Researcher: The target is a PIN domain-containing protein from Betaproteobacteria: MASALIDASALAALFGRNPIQTQKYDELLALASLEHWALATTWPCVAKACALIAPPGRFALLNWLGKEAIFIFPFEQTALLDFSALMMRHTHPPKDEAGQKGGESEMDLAEASLYRLAVETGVTRIMTLDGLDFARYRLPDGRQFEIL

The starting minibinder is: MSERERERRLRELERELAEVLRDVEASKAEFARRLEEAGEDEAELERIRAEARRKLGRYMIREFSLYNAIADTEAEIEALRRAR

Predicted starting complex, target first:
């Protein structure tokens, strides 16, 4: 059975008013529906997606998610300890030759939650517009995210 | 457009969404049948998948557009109510 994760950027893109950005994910969701992929995200990703989309598109996203189109994994409160440790390890990005820090080198809460979900489920296939960020992460078993 | 006119449009959009969702299910069932009939013919399977991505993808575009239109209409109704 195929499975995939969806991050905040991809969720936001589905309800963006730019059809060029949305078409890829519309087609991936269509294939997922036909082939019965198990699709999942996390509550931090939902919250971040809401922040990325202005009203009223934000409400369209929430209404769609409320119809259970995608499973939202309910991490227990103690998972925050794991998120904190993950984010801490990714707060100090490698220095380049100039000693400059990359602007997107920090893992945020939504990314940490999705990283943890990948660990919990074994699913590495991911729908994201931030493929460069996810390409840098390595799961504890050595696998990389597969960017769809 | 009056609040009552916007409420009628909202119901129309919801009916259209329900119709699109039914058409998606019917189309999925037809593609599923064609995939089964193709068996292990990998070239035919890939052709069917490519066709399905395009056709079902267009339905998904309509679905998300309808969610946005419903939200737009709801926001307009709320704005009219607040202006009173």
């Amino acid at each position: 059975m195929a499975s995939a994760l969806i991050d905040a950027s991809a969720l936001a893109a589905l309800f963006g008013r730019n059809p060029i950005q949305t078409q890829k994910y519309d087609e991936l969701l269509a294939l997922a529906s036909l082939e019965h992929w198990a699709l999942a995200t996390t509550w931090p990703c939902v919250a971040k997606a809401c922040a990325l989309i202005a009203p009223p598109g934000r409400f369209a996203l929430l209404n769609w998610l409320g119809k259970e189109a995608i499973f939202i994994f309910p991490f227990e409160q103690t998972a925050l300890l794991d998120f904190s440790a993950l984010m801490m390890r990714h707060t100090h990005p490698p220095k380049d030759e100039a000693g400059q820090k990359g602007g997107e080198s920090e893992m945020d809460l939504a990314e940490a939650s999705l990283y943890r979900l990948a660990v919990e489920t074994g699913v590495t296939r991911i729908m994201t517009l931030d493929g460069l960020d996810f390409a840098r992460y390595r799961l504890p078993d050595g696998r990389q995210f597969e960017i769809l | 457009m009056s609040e009552r006119e916007r409420e009628r449009r909202l119901r129309e959009l919801e009916r259209e969404l329900a119709e699109v969702l039914r058409d998606v299910e019917a189309s999925k069932a037809e593609f599923a049948r064609r995939l089964e009939e193709a068996g292990e013919d990998e070239a035919e399977l890939e052709r069917i998948r490519a066709e399905a991505r395009r056709k079902l993808g267009r339905y998904m575009i309509r679905e998300f557009s309808l969610y946005n239109a419903i939200a737009d209409t709801e926001a307009e109704i709320e704005a009219l109510r607040r202006a009173r």

All structures and mutation effects here are inferred from computer predictions rather than measured.

How would F31H, in the binder's first helix, change its engagement with the target?

Modeller: It weakens predicted engagement. F31 rests against the target's L34, and with histidine there is no reliably placed complex. A more polar ring is probably a poorer partner for leucine. The starting design remains the parent, the best so far, on which each candidate is built.

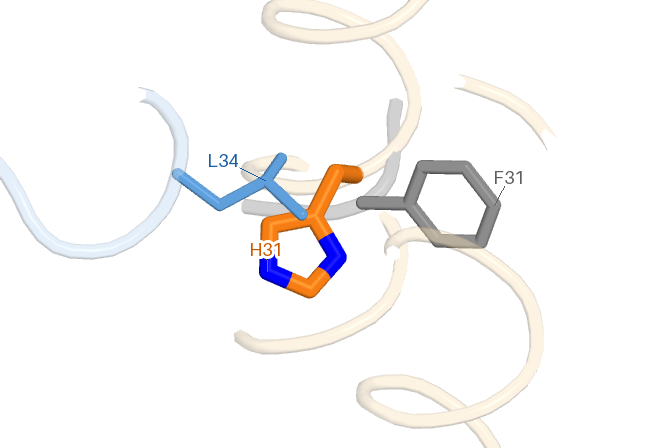
F31H beside the target's L34, with the old side chain gray, the new one orange and target residues blue. Only one of the repeated predictions is pictured each time, with dashes for its possible hydrogen bonds; some don't hold up in repeat predictions, and the text doesn't count them.

Researcher: If F64W, in the second helix, were the only difference from the parent, would binding remain the same?

Modeller: No, it is predicted to fall sharply. The binder's F64 sits among the target's L14, F15, D26, L29 and W64. The candidate has no trustworthy pose, but tryptophan may be too bulky for this largely hydrophobic patch.

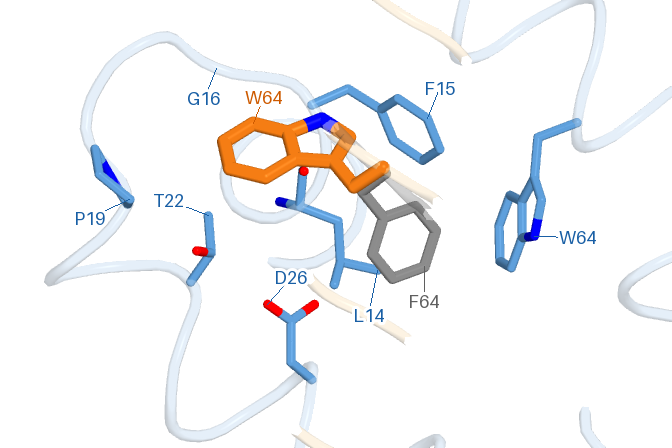
F64W with the target's L14, F15, D26 and W64 among the surrounding residues.

Researcher: What happens to binding if we go with F64H?

Modeller: It is roughly unchanged in the prediction, so the parent stays. Histidine still touches the target's L14, F15 and W64, and forms hydrogen bonds to D26 and W64. These may offset the lost contact with L29 and the lost salt bridge between the binder's R53 and the target's E27.

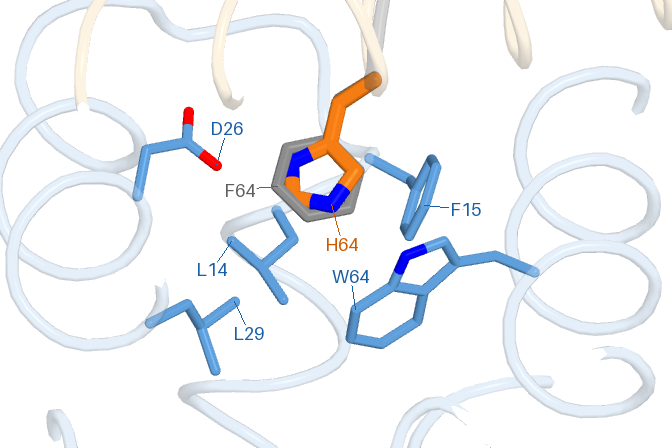
F64H with the target's L14, F15, D26, L29 and W64.

Researcher: True or false: F31L, R49K and I61L together would boost affinity.

Modeller: False; predicted affinity drops steeply. In the parent, F31 touches the target's L34, R49 forms a salt bridge with its E35, and I61 lies against its D26. The mutations look conservative, yet the binder's placement becomes uncertain, and this candidate cannot tell us which is responsible.

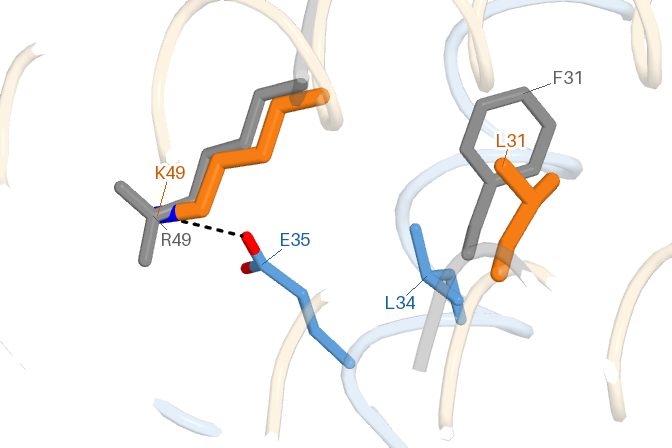
R49K and F31L near the target's L34 and E35.

Researcher: How would binding shift if the binder took on N68M?

Modeller: It would likely weaken. N68, in the second helix, contacts the target's R17. Methionine replaces a short polar side chain with a long, flexible one, but without a dependable pose, the contacts offer no explanation.

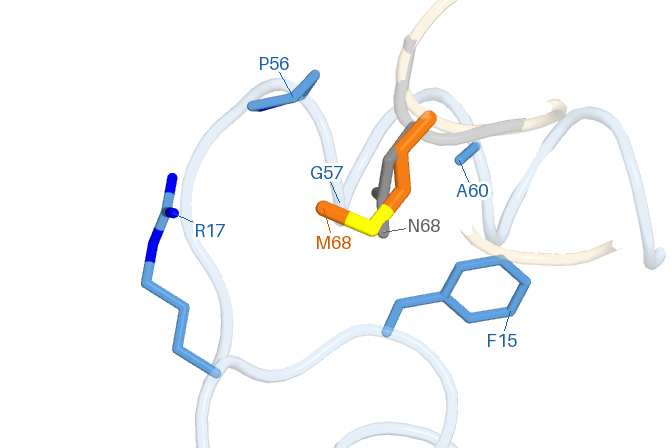
N68M with the target's F15, R17, P56, G57 and A60.

Researcher: How would N68L change engagement?

Modeller: It strengthens predicted engagement, and this candidate becomes the parent. Where asparagine meets the target's R17, leucine meets F15, plausibly extending the hydrophobic contact around the binder's F64. Methionine is nonpolar too, so leucine's compact, branched shape may matter.

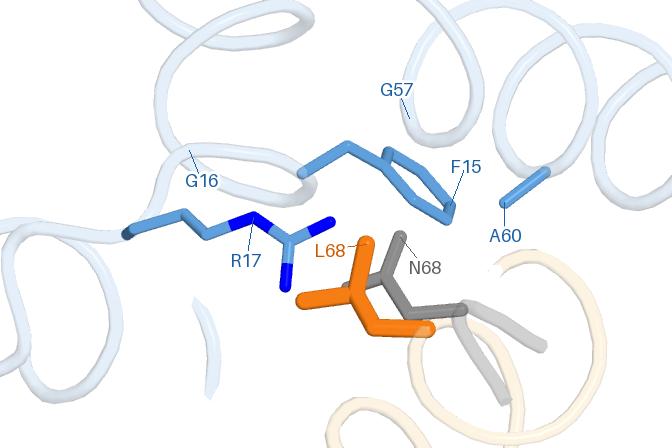
N68L with the target's F15, G16, R17, G57 and A60.

Researcher: If R49I, L56F and A71L were the only differences from the parent, would binding remain the same?

Modeller: No, the prediction is a large decrease, with no settled binding position. R49I removes the charge that pairs with the target's E35. L56F adds bulk where the binder touches L34, and A71L does so against the target's P56 and A60. Lost charge or crowding could contribute, but the effects cannot be separated.

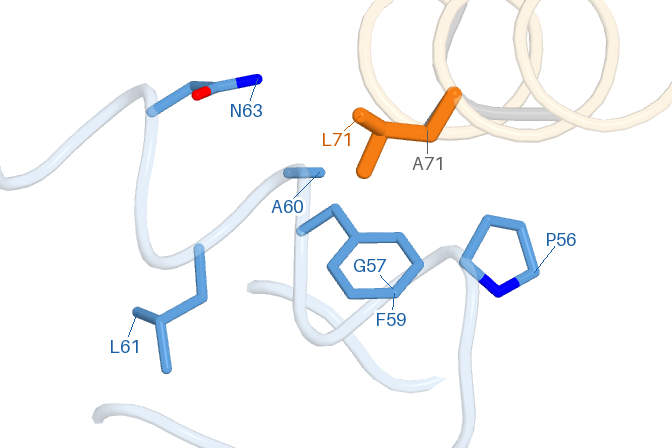
A71L laid onto the parent's pose, near target residues including P56, F59, A60 and N63.

Researcher: What happens to binding with R49K alone?

Modeller: Predicted binding gets much weaker. The parent's R49 touches the target's L31 and pairs with E35, whereas the lysine candidate cannot be placed with confidence. Positive charge alone seems insufficient: arginine's reach and broad hydrogen-bonding tip may be needed. This mutation could also account for the earlier loss alongside F31L and I61L.

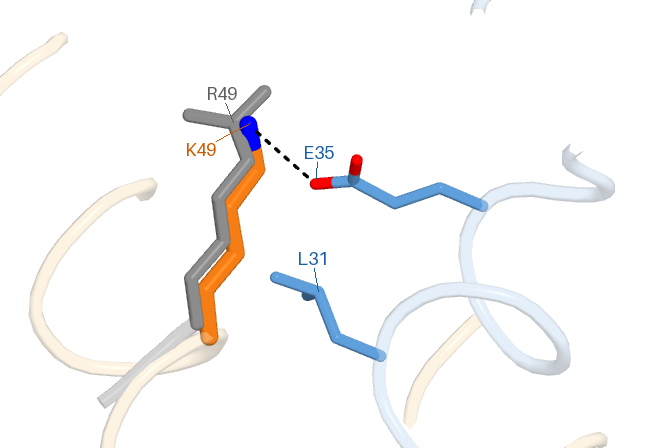
R49K with the target's L31 and E35.

Researcher: True or false: F64L would boost affinity.

Modeller: False; computed affinity falls a long way. The binder's F64 nestles against the target's L14, F15, L29 and W64, and leucine yields no convincing pose. In this parent, the smaller, nonaromatic side chain may fill the site too poorly.

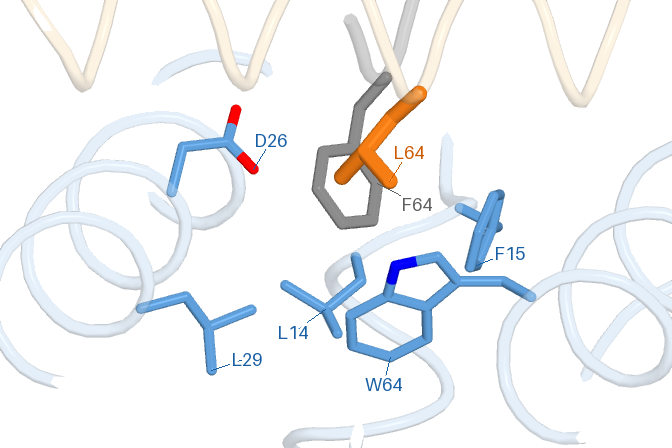
F64L with the target's L14, F15, D26, L29 and W64.

Researcher: How would binding shift with I61T?

Modeller: It would probably strengthen, so T61 is carried forward. Isoleucine, in the second helix, presses a nonpolar side chain against the target's polar Q23 and D26. Threonine instead forms a hydrogen bond to D26, which likely suits that acidic group better. The binder's L68 also picks up contact with the target's R17.

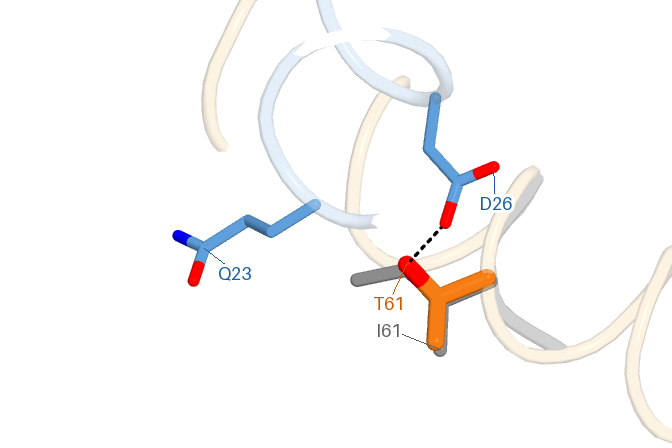
I61T with the target's Q23 and D26.

Researcher: How would R53L, F64M and Y67L together change engagement?

Modeller: They greatly weaken predicted engagement. The binder's L53 touches the target's E27 and L31 but cannot make arginine's salt bridge to E27. M64 keeps the target's F15 and W64 while losing L14 and L29, and L67 touches F15 and W64 as tyrosine does. The binder's F31 and L35 also leave the target's L34, and its M60 leaves A30. The loosening is widespread, and no single mutation can be blamed.

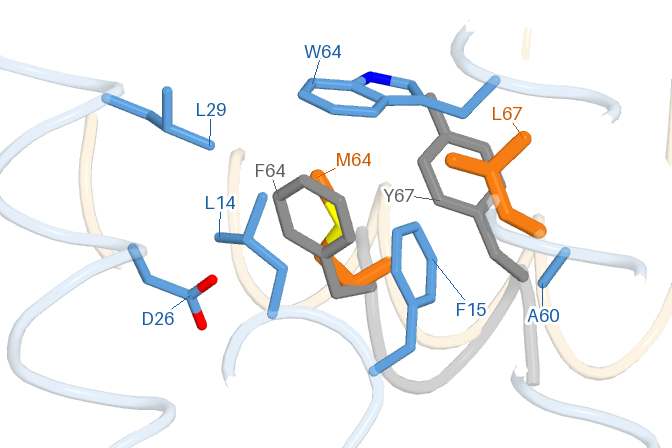
F64M and Y67L with the target's L14, F15, D26, L29, A60 and W64.

Researcher: If L68Y were the only difference from the parent, would binding remain the same?

Modeller: Yes, it is expected to stay about level, and we keep leucine. Tyrosine trades the target's R17 for P56 and G57. The binder's A71 and A75 gain the target's F59, and its D72 gains P56. Meanwhile, its Y67 loses F15, A71 loses P56, and D72 loses a salt bridge to R17. These changes seem to cancel.

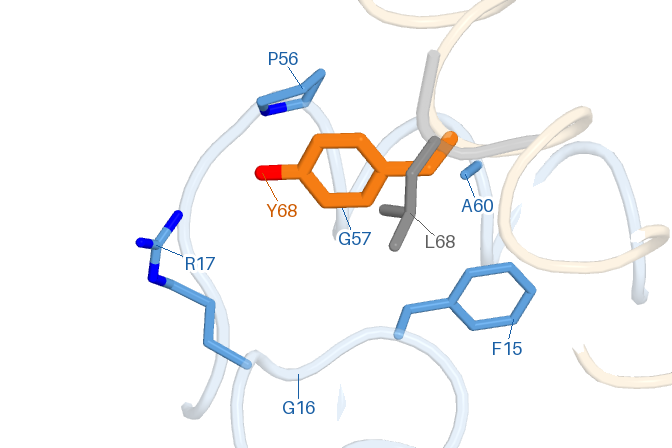
L68Y with target residues including F15, R17, P56 and G57.

Researcher: What happens to binding if we combine F31L, F64L and A75M?

Modeller: It improves in the prediction, and all three enter the parent. The binder's L31 only grazes the target's L34, and its L64 keeps L14, F15 and W64 but loses L29. Further along the second helix, A75 touches just the target's P56, while methionine spans P55, P56 and F59. The binder's L68 gains P56 and A60, and its Y67 moves from F15 to N63, although A71 loses P56 and D72 loses its salt bridge to R17.

Researcher: How does that square with F64L alone?

Modeller: The surrounding sequence differs, now including T61 as well. The wider hydrophobic contact at binder position 75 may compensate for the smaller side chain, but no mutation here can take sole credit.

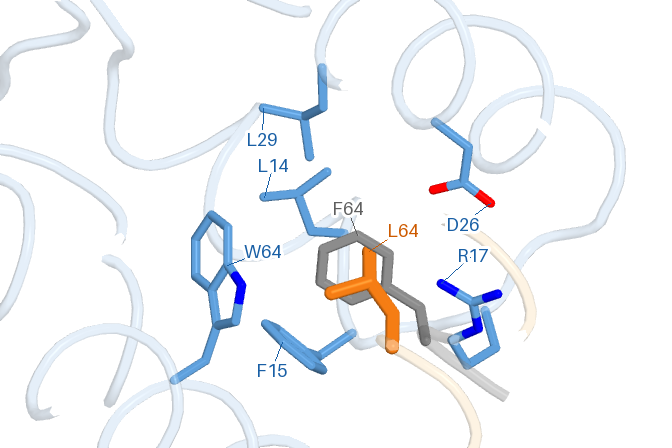
F64L with the target's L14, F15, R17, D26, L29 and W64.

Researcher: True or false: M75L would boost affinity.

Modeller: False; modelled affinity stays about level, and methionine remains. Leucine keeps the target's P56 and F59 while losing P55, suggesting that the extra reach to P55 adds little.

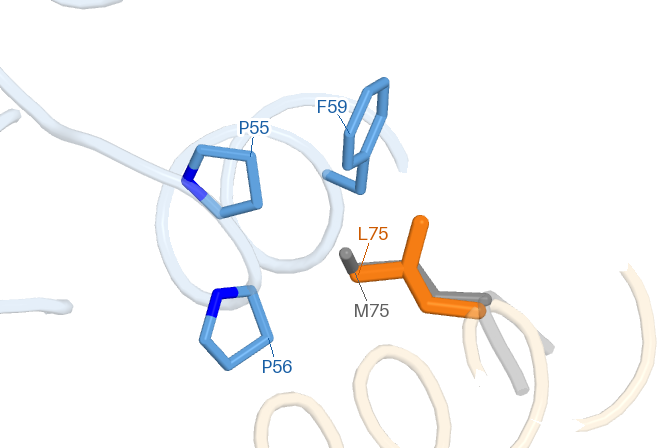
M75L with the target's P55, P56 and F59.

Researcher: How would binding shift with A32T, A71D and E74A?

Modeller: It would likely weaken a great deal. Binder position 32 only brushes the target's L34 with either side chain. A71 fits against the target's F59 and A60; aspartate keeps F59, loses A60 and forms a hydrogen bond to N63. E74A removes the binder's existing hydrogen bond to N63, leaving no lasting contact there. Placing a charge against a hydrophobic surface may be costly, though these effects are not isolated.

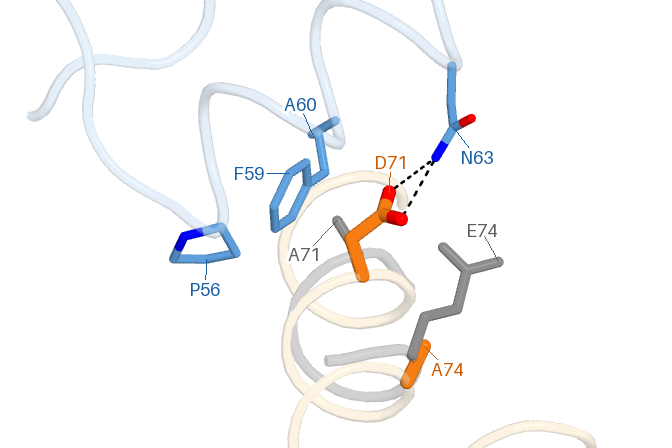
A71D and E74A with the target's P56, F59, A60 and N63.

Researcher: How would R49D change engagement?

Modeller: It weakens predicted engagement severely. The salt bridge to the target's E35 gives way to neighbouring negative charges, which presumably repel. The binder's K28 and L35 also lose the target's L34, and its R53 no longer lies snugly against E27. The parent stays.

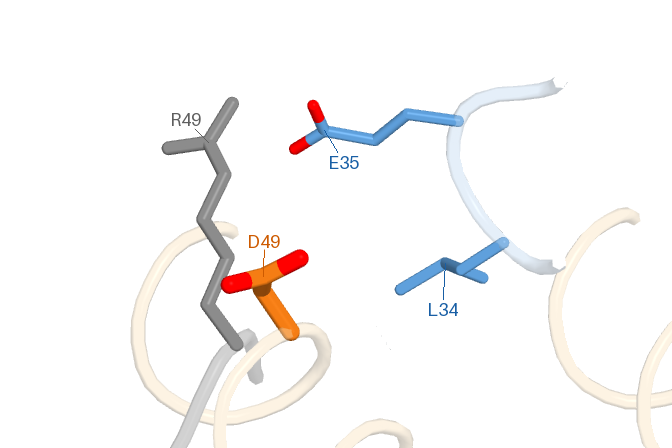
R49D with the target's L34 and E35.

Researcher: Which design is best overall?

Modeller: The one carrying F31L, I61T, F64L, N68L and A75M. It has a confidently modelled interface and is predicted to bind far better than the starting design: MSERERERRLRELERELAEVLRDVEASKAELARRLEEAGEDEAELERIRAEARRKLGRYMTRELSLYLAIADTEMEIEALRRAR

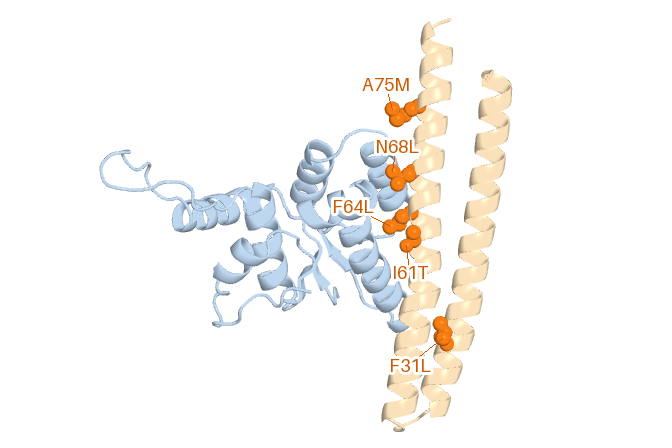
The final complex, with the target pale blue, the binder pale orange and side chains that differ from the start as orange spheres.

Researcher: What does this target want from a binder?

Modeller: The predictions favor a hydrophobic face on the second helix, supported by well-matched polar contacts. Binder L56 and M60 cover the target's L29, A30 and L34, helped by L35 from the first helix. Binder L64, Y67 and L68 cover the patch around the target's L14, F15 and W64. A small A71 sits against the target's F59 and A60, and methionine or leucine at 75 covers P56 and F59.

For polar contacts, the predictions favor arginine at binder position 49 opposite E35 and threonine at 61 opposite D26. The best design also pairs its R53 with the target's E27, K28 with S33, and E74 with N63, though none of these is mutated alone.

They disfavor lysine or aspartate at 49, histidine at 31, tryptophan at 64 and methionine at 68, and more tentatively a charge at 71. Position 64 depends on context: histidine can stand in for phenylalanine in the starting design, while leucine is favored only alongside other changes.